Side-chain replacements in a minibinder against a Sphingopyxis AcrR family regulator

The target is an AcrR family transcriptional regulator from Sphingopyxis. The site is a helical surface where exposed tryptophans lie among arginines and acidic residues.

Target sequence: MTGRKTEAAKSEDLAQLNTRDRILAVARSIVDEKGEAAATMKAVAKGAGVSRQAVYLHFSDRSQLLSALSDYIDEKLGIGDWMEQIEALDSGIAMLRMLAVTRCQRSVGLVTLVRSVESGRFRNQAASSAWFRRHWWNIAWVERVIVRQLHTEGLLHPSWIMRDAATFLVTLFALRNWDDLTQVGGWSTDHYIETLSAVAVAALTSPNTLPKDDAAGSDKTGR

The starting design, an 88-residue minibinder, meets that site mainly with its first two helices and the loop between them.

Starting sequence: MSVDYEREAESFIAILEYLASQRLTKSLKRMAVKFFLYIINSLPKDLSDKLKKKIKGAENSSNKDFRKILDELIDELEKFLKEYRESQ

This is the structural model for those sequences.
């Protein structure tokens, strides 16, 4: 299709109606086959059968295209279904393990976009804002579902503020840590899942500060 | 354990803006409403009660109406932030 429409092509284009999603599907194919650097605005436009100007109507720059691509991949991976599956569990420890499994699966699905996802926070104001909005959504979900379940079961150590525990978990399972441990450090998927699950459980069920030495010399602290 | 009302309201706006940018499914709307009802407990009671009225049952609304509710929640939180910052 050359970008012009006849009546029959109009019916075909209605079956392919979401031009935005067609652009993202092409971008994913390019990234998966040729790497992130190959997914230029020109290459994506060519692959989607649209003008570069049409691509710019949907994505103001390549950074926003790649950010939207990570959201598109999340949707295709079924992140919402994973979150519902975790919510249906009745054990906070089981939720932590399932979080490790699903974060690992998400990280594998985003392996070709690691640099774009990790650097988006610092790239420009729009990308930074999008990153922070997703970040706060993730923290809020982890707090309400996982940390609250641990607290209800009496497993969350009282030294933890619930929001801080949720922030810690989101940080622990960040894509960067997956990349550093598996792609750089050579950890297998099973090693990542088992170790990070154990670390998450140990951290949240133990004090988050070291014991104070109340026998310290001339310093008698009530705290 | 002290809650910073300004930070909580800013975080809530960020969540609402995130959801406004997403494709809305029945599943996402259900999860969002559960989060909204949880998050408002960290806000002053008068604001929390006002927002709760808009949130209850929203998961059953159309995507268009749900987006309108998101906008209304953002508007109320921005109004709160303006008044709160002026009082500090």
């Amino acid at each position: 299709m050359t970008g012009r429409k006849t009546e029959a092509a109009k019916s075909e284009d209605l079956a392919q109606l979401n031009t935005r999603d067609r652009i993202l599907a092409v971008a994913r194919s390019i990234v998966d086959e040729k790497g992130e650097a190959a997914a230029t605005m020109k290459a994506v436009a060519k692959g989607a059968g649209v003008s570069r100007q049409a691509v710019y109507l949907h994505f103001s720059d390549r950074s926003q295209l790649l950010s939207a691509l990570s959201d598109y991949i999340d949707e295709k991976l079924g992140i919402g279904d994973w979150m519902e599956q975790i919510e249906a569990l009745d054990s906070g420890i089981a939720m932590l393990r399932m979080l490790a499994v699903t974060r690992c699966q998400r990280s594998v699905g985003l392996v070709t976009l690691v640099r774009s996802v990790e650097s988006g926070r610092f790239r420009n104001q729009a990308a930074s804002s999008a990153w922070f909005r997703r970040h706060w959504w993730n923290i809020a979900w982890v707090e309400r579902v996982i940390v609250r379940q641990l607290h209800t079961e009496g497993l969350l150590h009282p030294s933890w503020i619930m929001r801080d525990a949720a922030t810690f978990l989101v940080t622990l399972f960040a894509l960067r840590n997956w990349d550093d441990l598996t792609q750089v450090g050579g950890w297998s998927t099973d090693h990542y899942i088992e170790t990070l699950s154990a670390v998450a459980v140990a951290a949240l069920t133990s004090p988050n500060t070291l014991p104070k030495d109340d026998a310290a010399g001339s310093d008698k602290t009530g705290r | 354990m002290s809650v910073d009302y300004e930070r909580e309201a800013e975080s809530f706006i960020a969540i609402l803006e995130y959801l406004a940018s997403q494709r809305l499914t029945k599943s996402l709307k259900r999860m969002a409403v559960k989060f909204f009802l949880y998050i408002i407990n960290s806000l002053p009671k008068d604001l929390s009660d006002k927002l709760k009225k808009k949130i209850k049952g929203a998961e059953n609304s159309s995507n268009k109406d749900f987006r309108k509710i998101l906008d209304e929640l953002i508007d109320e939180l921005e109004k709160f932030l303006k008044e709160y910052r002026e009082s500090q």

All structures and outcomes here are computed predictions, not experimental measurements. Each candidate is built on and compared with the best design so far, which I call the template. Replacements are always in the binder.

The first candidate is Ile39Phe, in helix 2, where the isoleucine has no consistent contact with the target. The prediction is a regression from the template, and the model cannot place the variant reliably. A rigid ring may be too bulky here, though the contacts don't show why.

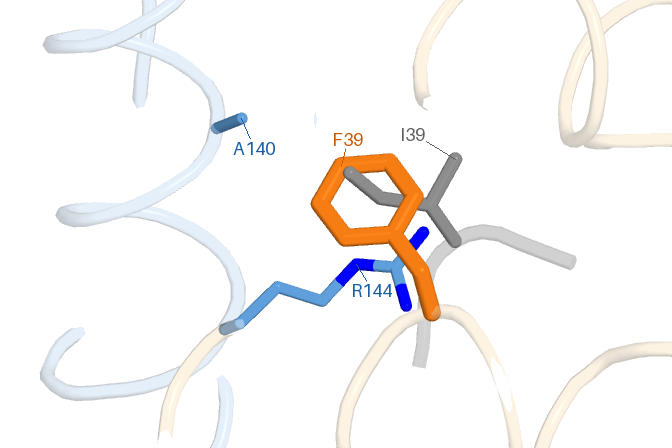
Ile39Phe near target Ala140 and Arg144, with the old side chain gray, the new one orange and target residues blue. Throughout, dashed lines are the polar contacts of just the one model drawn; the text follows the consensus of the predictions, so the two can differ.

Ala14Gly changes a helix 1 residue that rests against target Arg133 and Trp136. My read is a probable loss in predicted affinity. No dependable binding mode emerges. Glycine removes the methyl group and makes a helix more flexible, and either could be responsible.

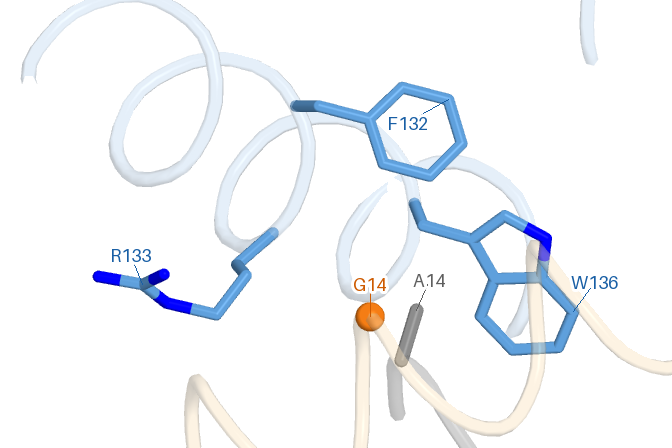
Ala14Gly with target Phe132, Arg133 and Trp136.

Next is Glu17Gln + Met31Gln. In helix 1, Glu17 forms a salt bridge with target Arg133, while in helix 2, Met31 lies against target Met83 and Glu87. This variant is predicted to be a stronger binder and becomes the template. Gln17 stays against Arg133, now through a hydrogen bond. Gln31 hydrogen bonds to target Glu87, Trp141 and Arg144 and touches Trp137. An amide can both donate and accept hydrogen bonds, which plausibly suits these mixed surroundings, but the gain belongs to the pair.

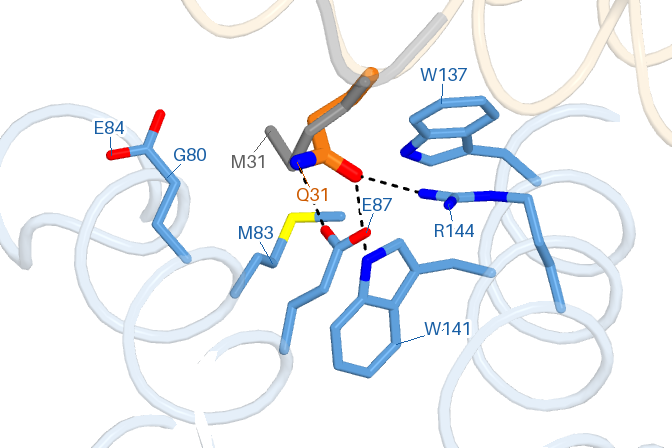
Met31Gln with target Met83, Glu87, Trp137, Trp141 and Arg144 among its neighbors.

Tyr38Glu replaces a helix 2 ring that hydrogen bonds to target Glu143 and lies across Glu143, Arg144 and Arg148. It is computed to be worse than the template. Glu38 forms salt bridges with Arg144 and Arg148, but contact with Glu143 disappears, and binder Gln31 leaves target Trp137. Exposed charge pairs apparently don't repay the loss of the ring, and a carboxylate may sit poorly near Glu143.

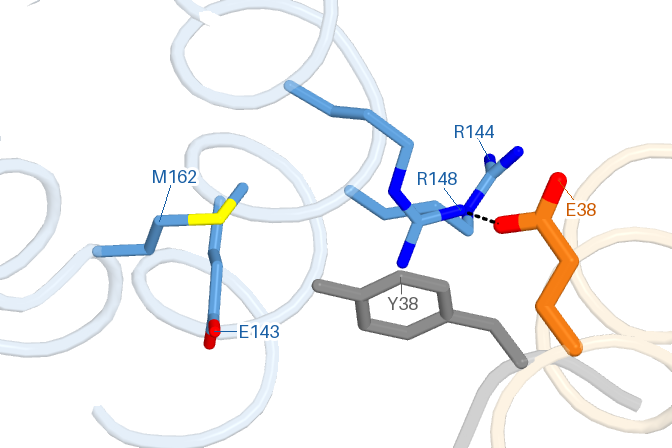
Tyr38Glu with target Glu143, Arg144, Arg148 and Met162.

Arg30Tyr alters a helix 2 residue that makes a salt bridge with target Glu84. It is predicted to be strongly affinity-reducing, and the model finds no convincing complex. The salt bridge necessarily goes, but that need not be the cause, since the ring itself may be hard to accommodate.

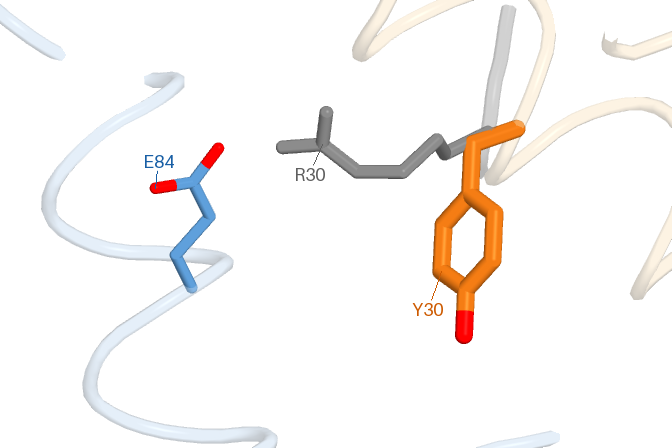
Arg30Tyr beside target Glu84.

In Arg23Ile + Gln31Asn, the loop arginine starts out paired with target Asp21 and Glu75, and Gln31 with its hydrogen bonds to target Glu87, Trp141 and Arg144. The prediction is a large regression, with the binder's placement left uncertain. Asparagine has a shorter reach and is less comfortable in a helix, while isoleucine might constrain the loop. This candidate cannot separate the two.

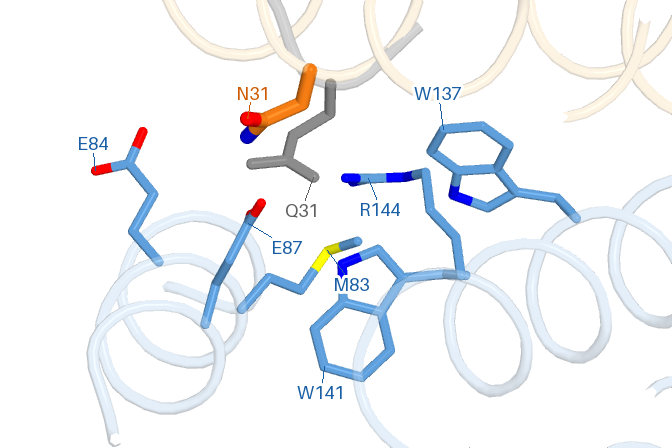
Gln31Asn laid onto the template's pose, with target Glu87, Trp137, Trp141 and Arg144.

Leu19Met changes a helix 1 side chain in contact with target Trp137. I read this as a large loss in predicted affinity, and no reliable pose comes out. Both residues are hydrophobic, so the likely issue is shape: a flexible, unbranched chain may not reproduce leucine's fit against the tryptophan or within the binder.

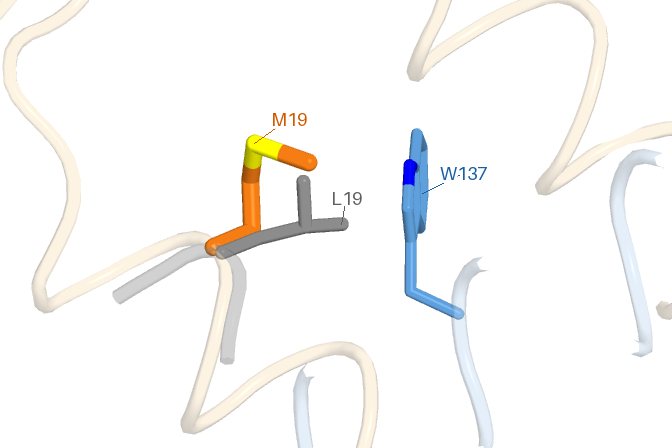
Leu19Met beside target Trp137.

Ser27Lys + Lys34Asn involves two helix 2 positions. Ser27 hydrogen bonds to target Glu84, and Lys34 pairs with target Glu87 while leaning on Arg144. The variant is modelled as a weaker binder. Lys27 forms salt bridges with target Asp81 and Glu84, but Asn34 only grazes Arg144, and binder Gln31 loses its links to target Glu87, Trp137 and Trp141. The disturbance along the helix may outweigh the new charge pairs, though neither replacement can be singled out.

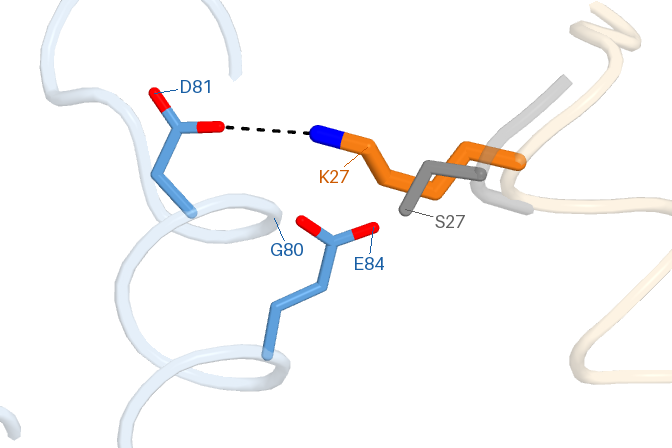
Ser27Lys with target Gly80, Asp81 and Glu84.

Leu19Val + Arg23Ile changes both the leucine on target Trp137 and the arginine paired with target Asp21 and Glu75. It is predicted to be far worse, with no trustworthy placement. Given the methionine result, I suspect the shorter valine also fits poorly at 19, but Ile23 could contribute.

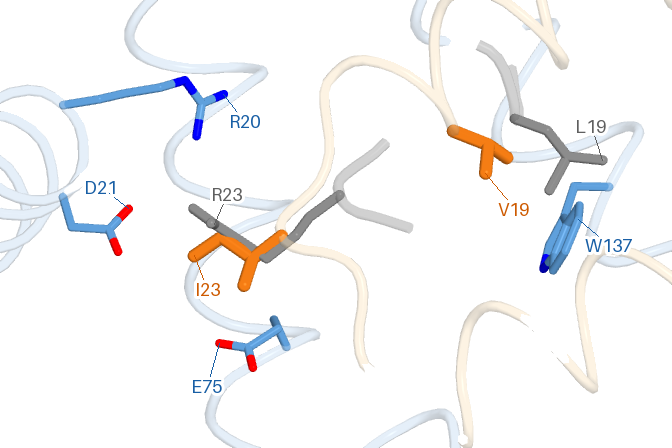
Leu19Val + Arg23Ile with target Arg20, Asp21, Glu75 and Trp137.

Arg23Ala changes that loop arginine alone, with its salt bridges to target Asp21 and Glu75. It is predicted to be affinity-neutral, so the template stays. Ala23 still touches Glu75. The salt bridges seem to add little net benefit, as is common where water competes for exposed charges.

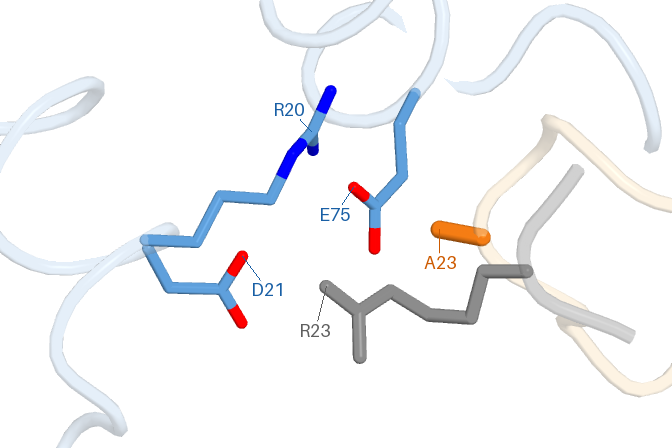
Arg23Ala with target Arg20, Asp21 and Glu75.

Arg30Ser returns to the arginine paired with target Glu84. The model shows essentially no change, and the template is retained. Ser30 has no lasting contact with the target, so this salt bridge also looks dispensable. That points to tyrosine's bulk or shape as the earlier problem.

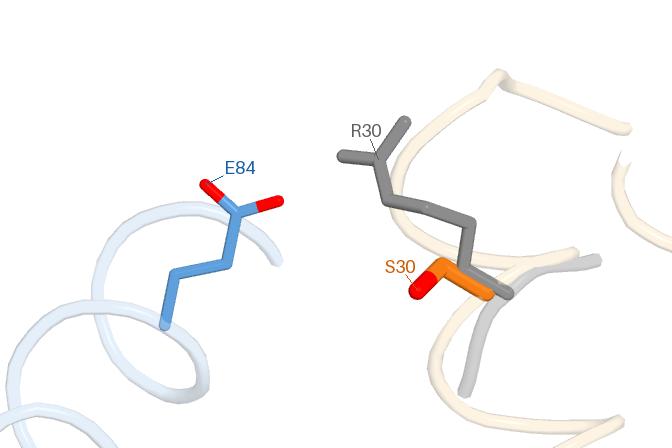
Arg30Ser beside target Glu84.

Ser11Ile replaces a small polar residue in helix 1 that touches target Trp136. My read is a large gain in predicted affinity, and this becomes the template. Ile11 lies against the same tryptophan, and binder Leu28 now reaches target Trp137. A branched hydrocarbon probably covers the indole ring much better than serine can, burying more nonpolar surface.

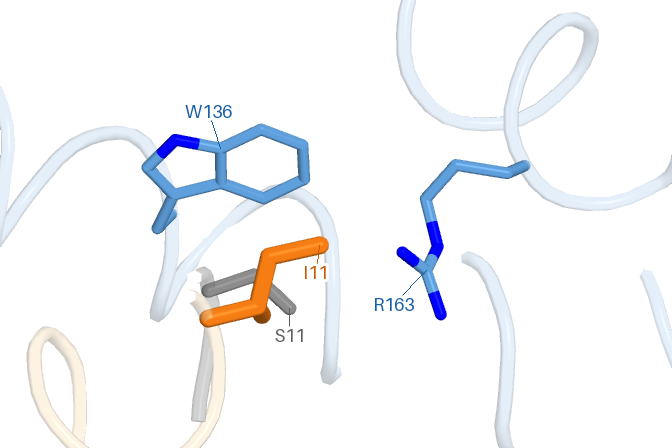
Ser11Ile with target Trp136 and Arg163.

Phe35Thr changes a helix 2 ring sitting against target Trp137 and Ala140. The variant is predicted to bind more strongly and is carried forward as the template. Thr35 keeps both contacts and adds a hydrogen bond to target Arg144. Elsewhere, binder Ala14 gains contact with target Arg133, binder Ser27 meets target Gly80 and switches its hydrogen bond from Glu84 to Asp81, and binder Leu28 and Gln31 leave Trp137. Threonine's methyl and hydroxyl seem to suit this partly polar spot, and its smaller size may let the helices settle differently.

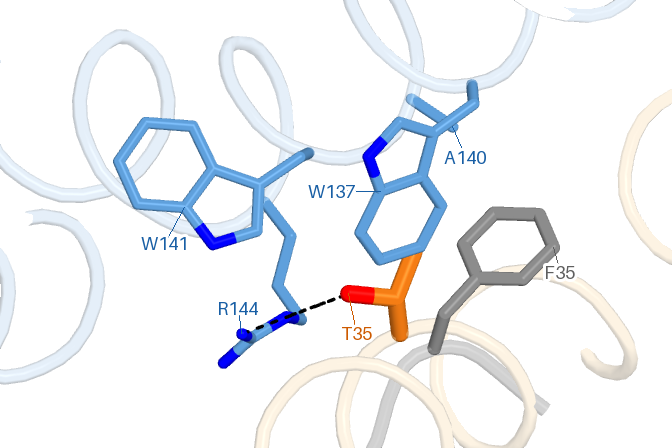
Phe35Thr with target Trp137, Ala140, Trp141 and Arg144.

Ile39Leu revisits a residue that, in this template, touches target Ala140. The two designs are computed to be equivalent, so isoleucine stays. Leu39 keeps that contact, while binder Gln22 loses touch with target Asp71. Either aliphatic shape seems to fit where phenylalanine, on the starting design, fared worse.

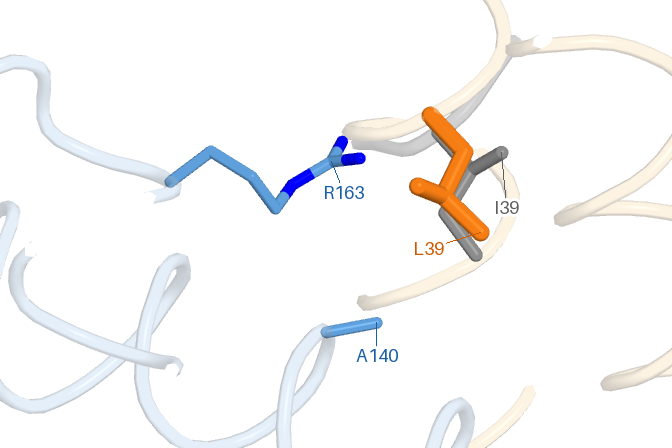
Ile39Leu with target Ala140 and Arg163.

Ile15Met replaces a helix 1 residue lying against target Trp136 and Trp137. It is predicted to be affinity-neutral and is not adopted. Met15 keeps both tryptophans and extends to target Ala140, and binder Ser27 adds packing against target Asp81. The extra reach may be offset by the cost of ordering a more flexible chain.

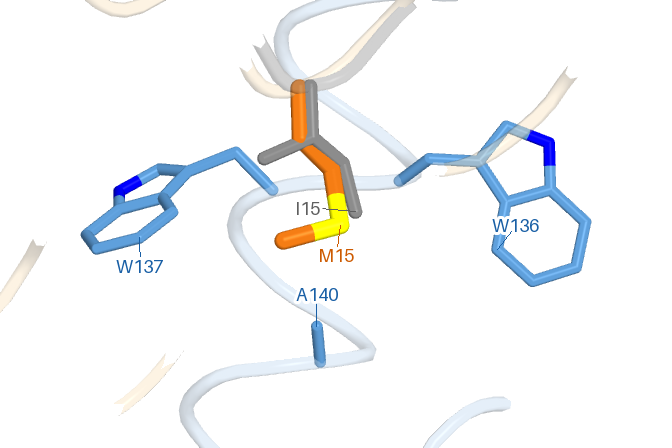
Ile15Met with target Trp136, Trp137 and Ala140.

Gln31Leu changes the amide that hydrogen bonds to target Glu87, Trp141 and Arg144 and now rests against Met83, Glu84 and Trp141. The prediction is no real change, and the template keeps glutamine. Leu31 instead nestles against target Gly80, Met83, Glu84 and Trp137. Binder Ser27 moves its hydrogen bonding from target Asp81 to Glu84 and the Gly80 backbone, and binder Gln22 loses its packing against target Asp71. Nonpolar contact apparently substitutes for the amide's hydrogen bonds, so these are not essential.

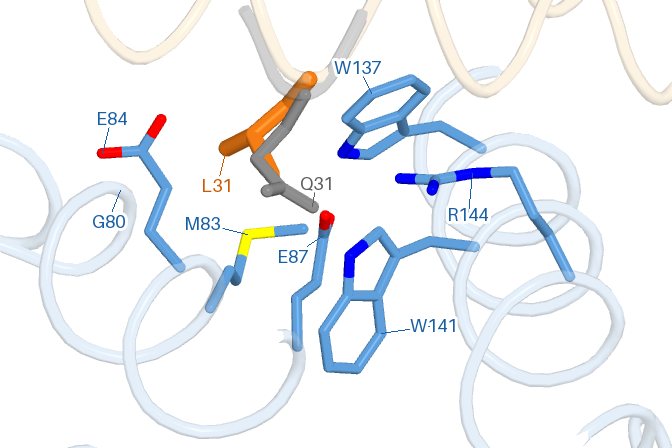
Gln31Leu with target Gly80, Met83, Glu84, Glu87, Trp137, Trp141 and Arg144.

Arg23Val tests the loop arginine, which pairs with target Asp21 and Glu75, touches Tyr72 and sits near the like-charged Arg20. There is probably no real difference in predicted affinity, so the template stands. Val23 touches only Glu75. Relief of repulsion may balance the lost salt bridges. Since alanine and valine are both tolerated, suspicion in the Arg23Ile pairs shifts toward Asn31 and Val19, although isoleucine is never tried alone.

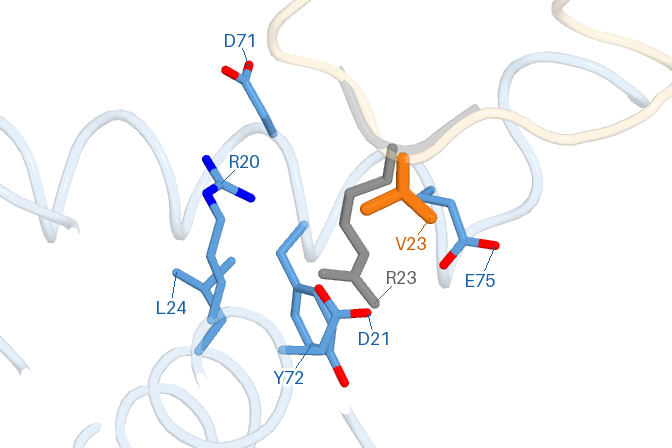
Arg23Val with target Arg20, Asp21, Tyr72 and Glu75 among its neighbors.

Arg7Ile + Glu8Lys alters the start of helix 1, where Arg7 just brushes target Trp136 and Glu8 forms a salt bridge with target Arg163. The variant is predicted to be a much weaker binder, and the model cannot settle on a complex. Placing lysine opposite an arginine is a plausible cause, but Ile7 may share the responsibility.

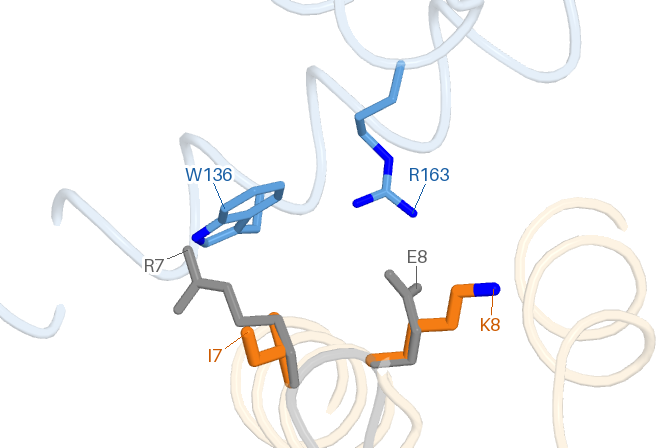
Arg7Ile + Glu8Lys laid onto the template's pose, with target Trp136 and Arg163.

The best design overall carries Ser11Ile + Glu17Gln + Met31Gln + Phe35Thr. It is predicted to bind far better than the starting design, with a confidently modelled interface.

Final sequence: MSVDYEREAEIFIAILQYLASQRLTKSLKRQAVKTFLYIINSLPKDLSDKLKKKIKGAENSSNKDFRKILDELIDELEKFLKEYRESQ

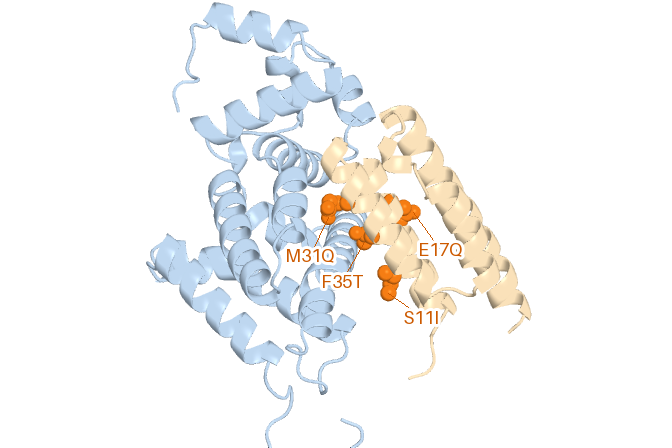
The final complex, with the target pale blue, the binder pale orange and side chains that differ from the start as orange spheres.

The predictions favor, above all, well-fitted hydrophobic cover for target Trp136 and Trp137. On binder helix 1, that means isoleucine at 11, isoleucine or methionine at 15, and leucine at 19. Binder Ala14, Gln17 and Tyr18 extend this face over target Arg133, though Tyr18 is never varied.

On binder helix 2, they favor threonine at 35, between target Trp137, Ala140 and Arg144, and tyrosine at 38, across target Glu143, Arg144 and Arg148. Binder position 31 accepts glutamine or leucine, and 39 accepts isoleucine or leucine. Binder Glu8, Ser27 and Lys34 are worth keeping, although the evidence comes only from paired replacements. The arginines at binder positions 23 and 30 can each give way to a small residue.

The predictions argue against aromatic rings at binder positions 30 and 39, glycine at 14, methionine at 19 and glutamate at 38, and more tentatively against valine at 19, asparagine at 31 and lysine at 8. On this charged surface, they favor close fit around the tryptophans over additional salt bridges.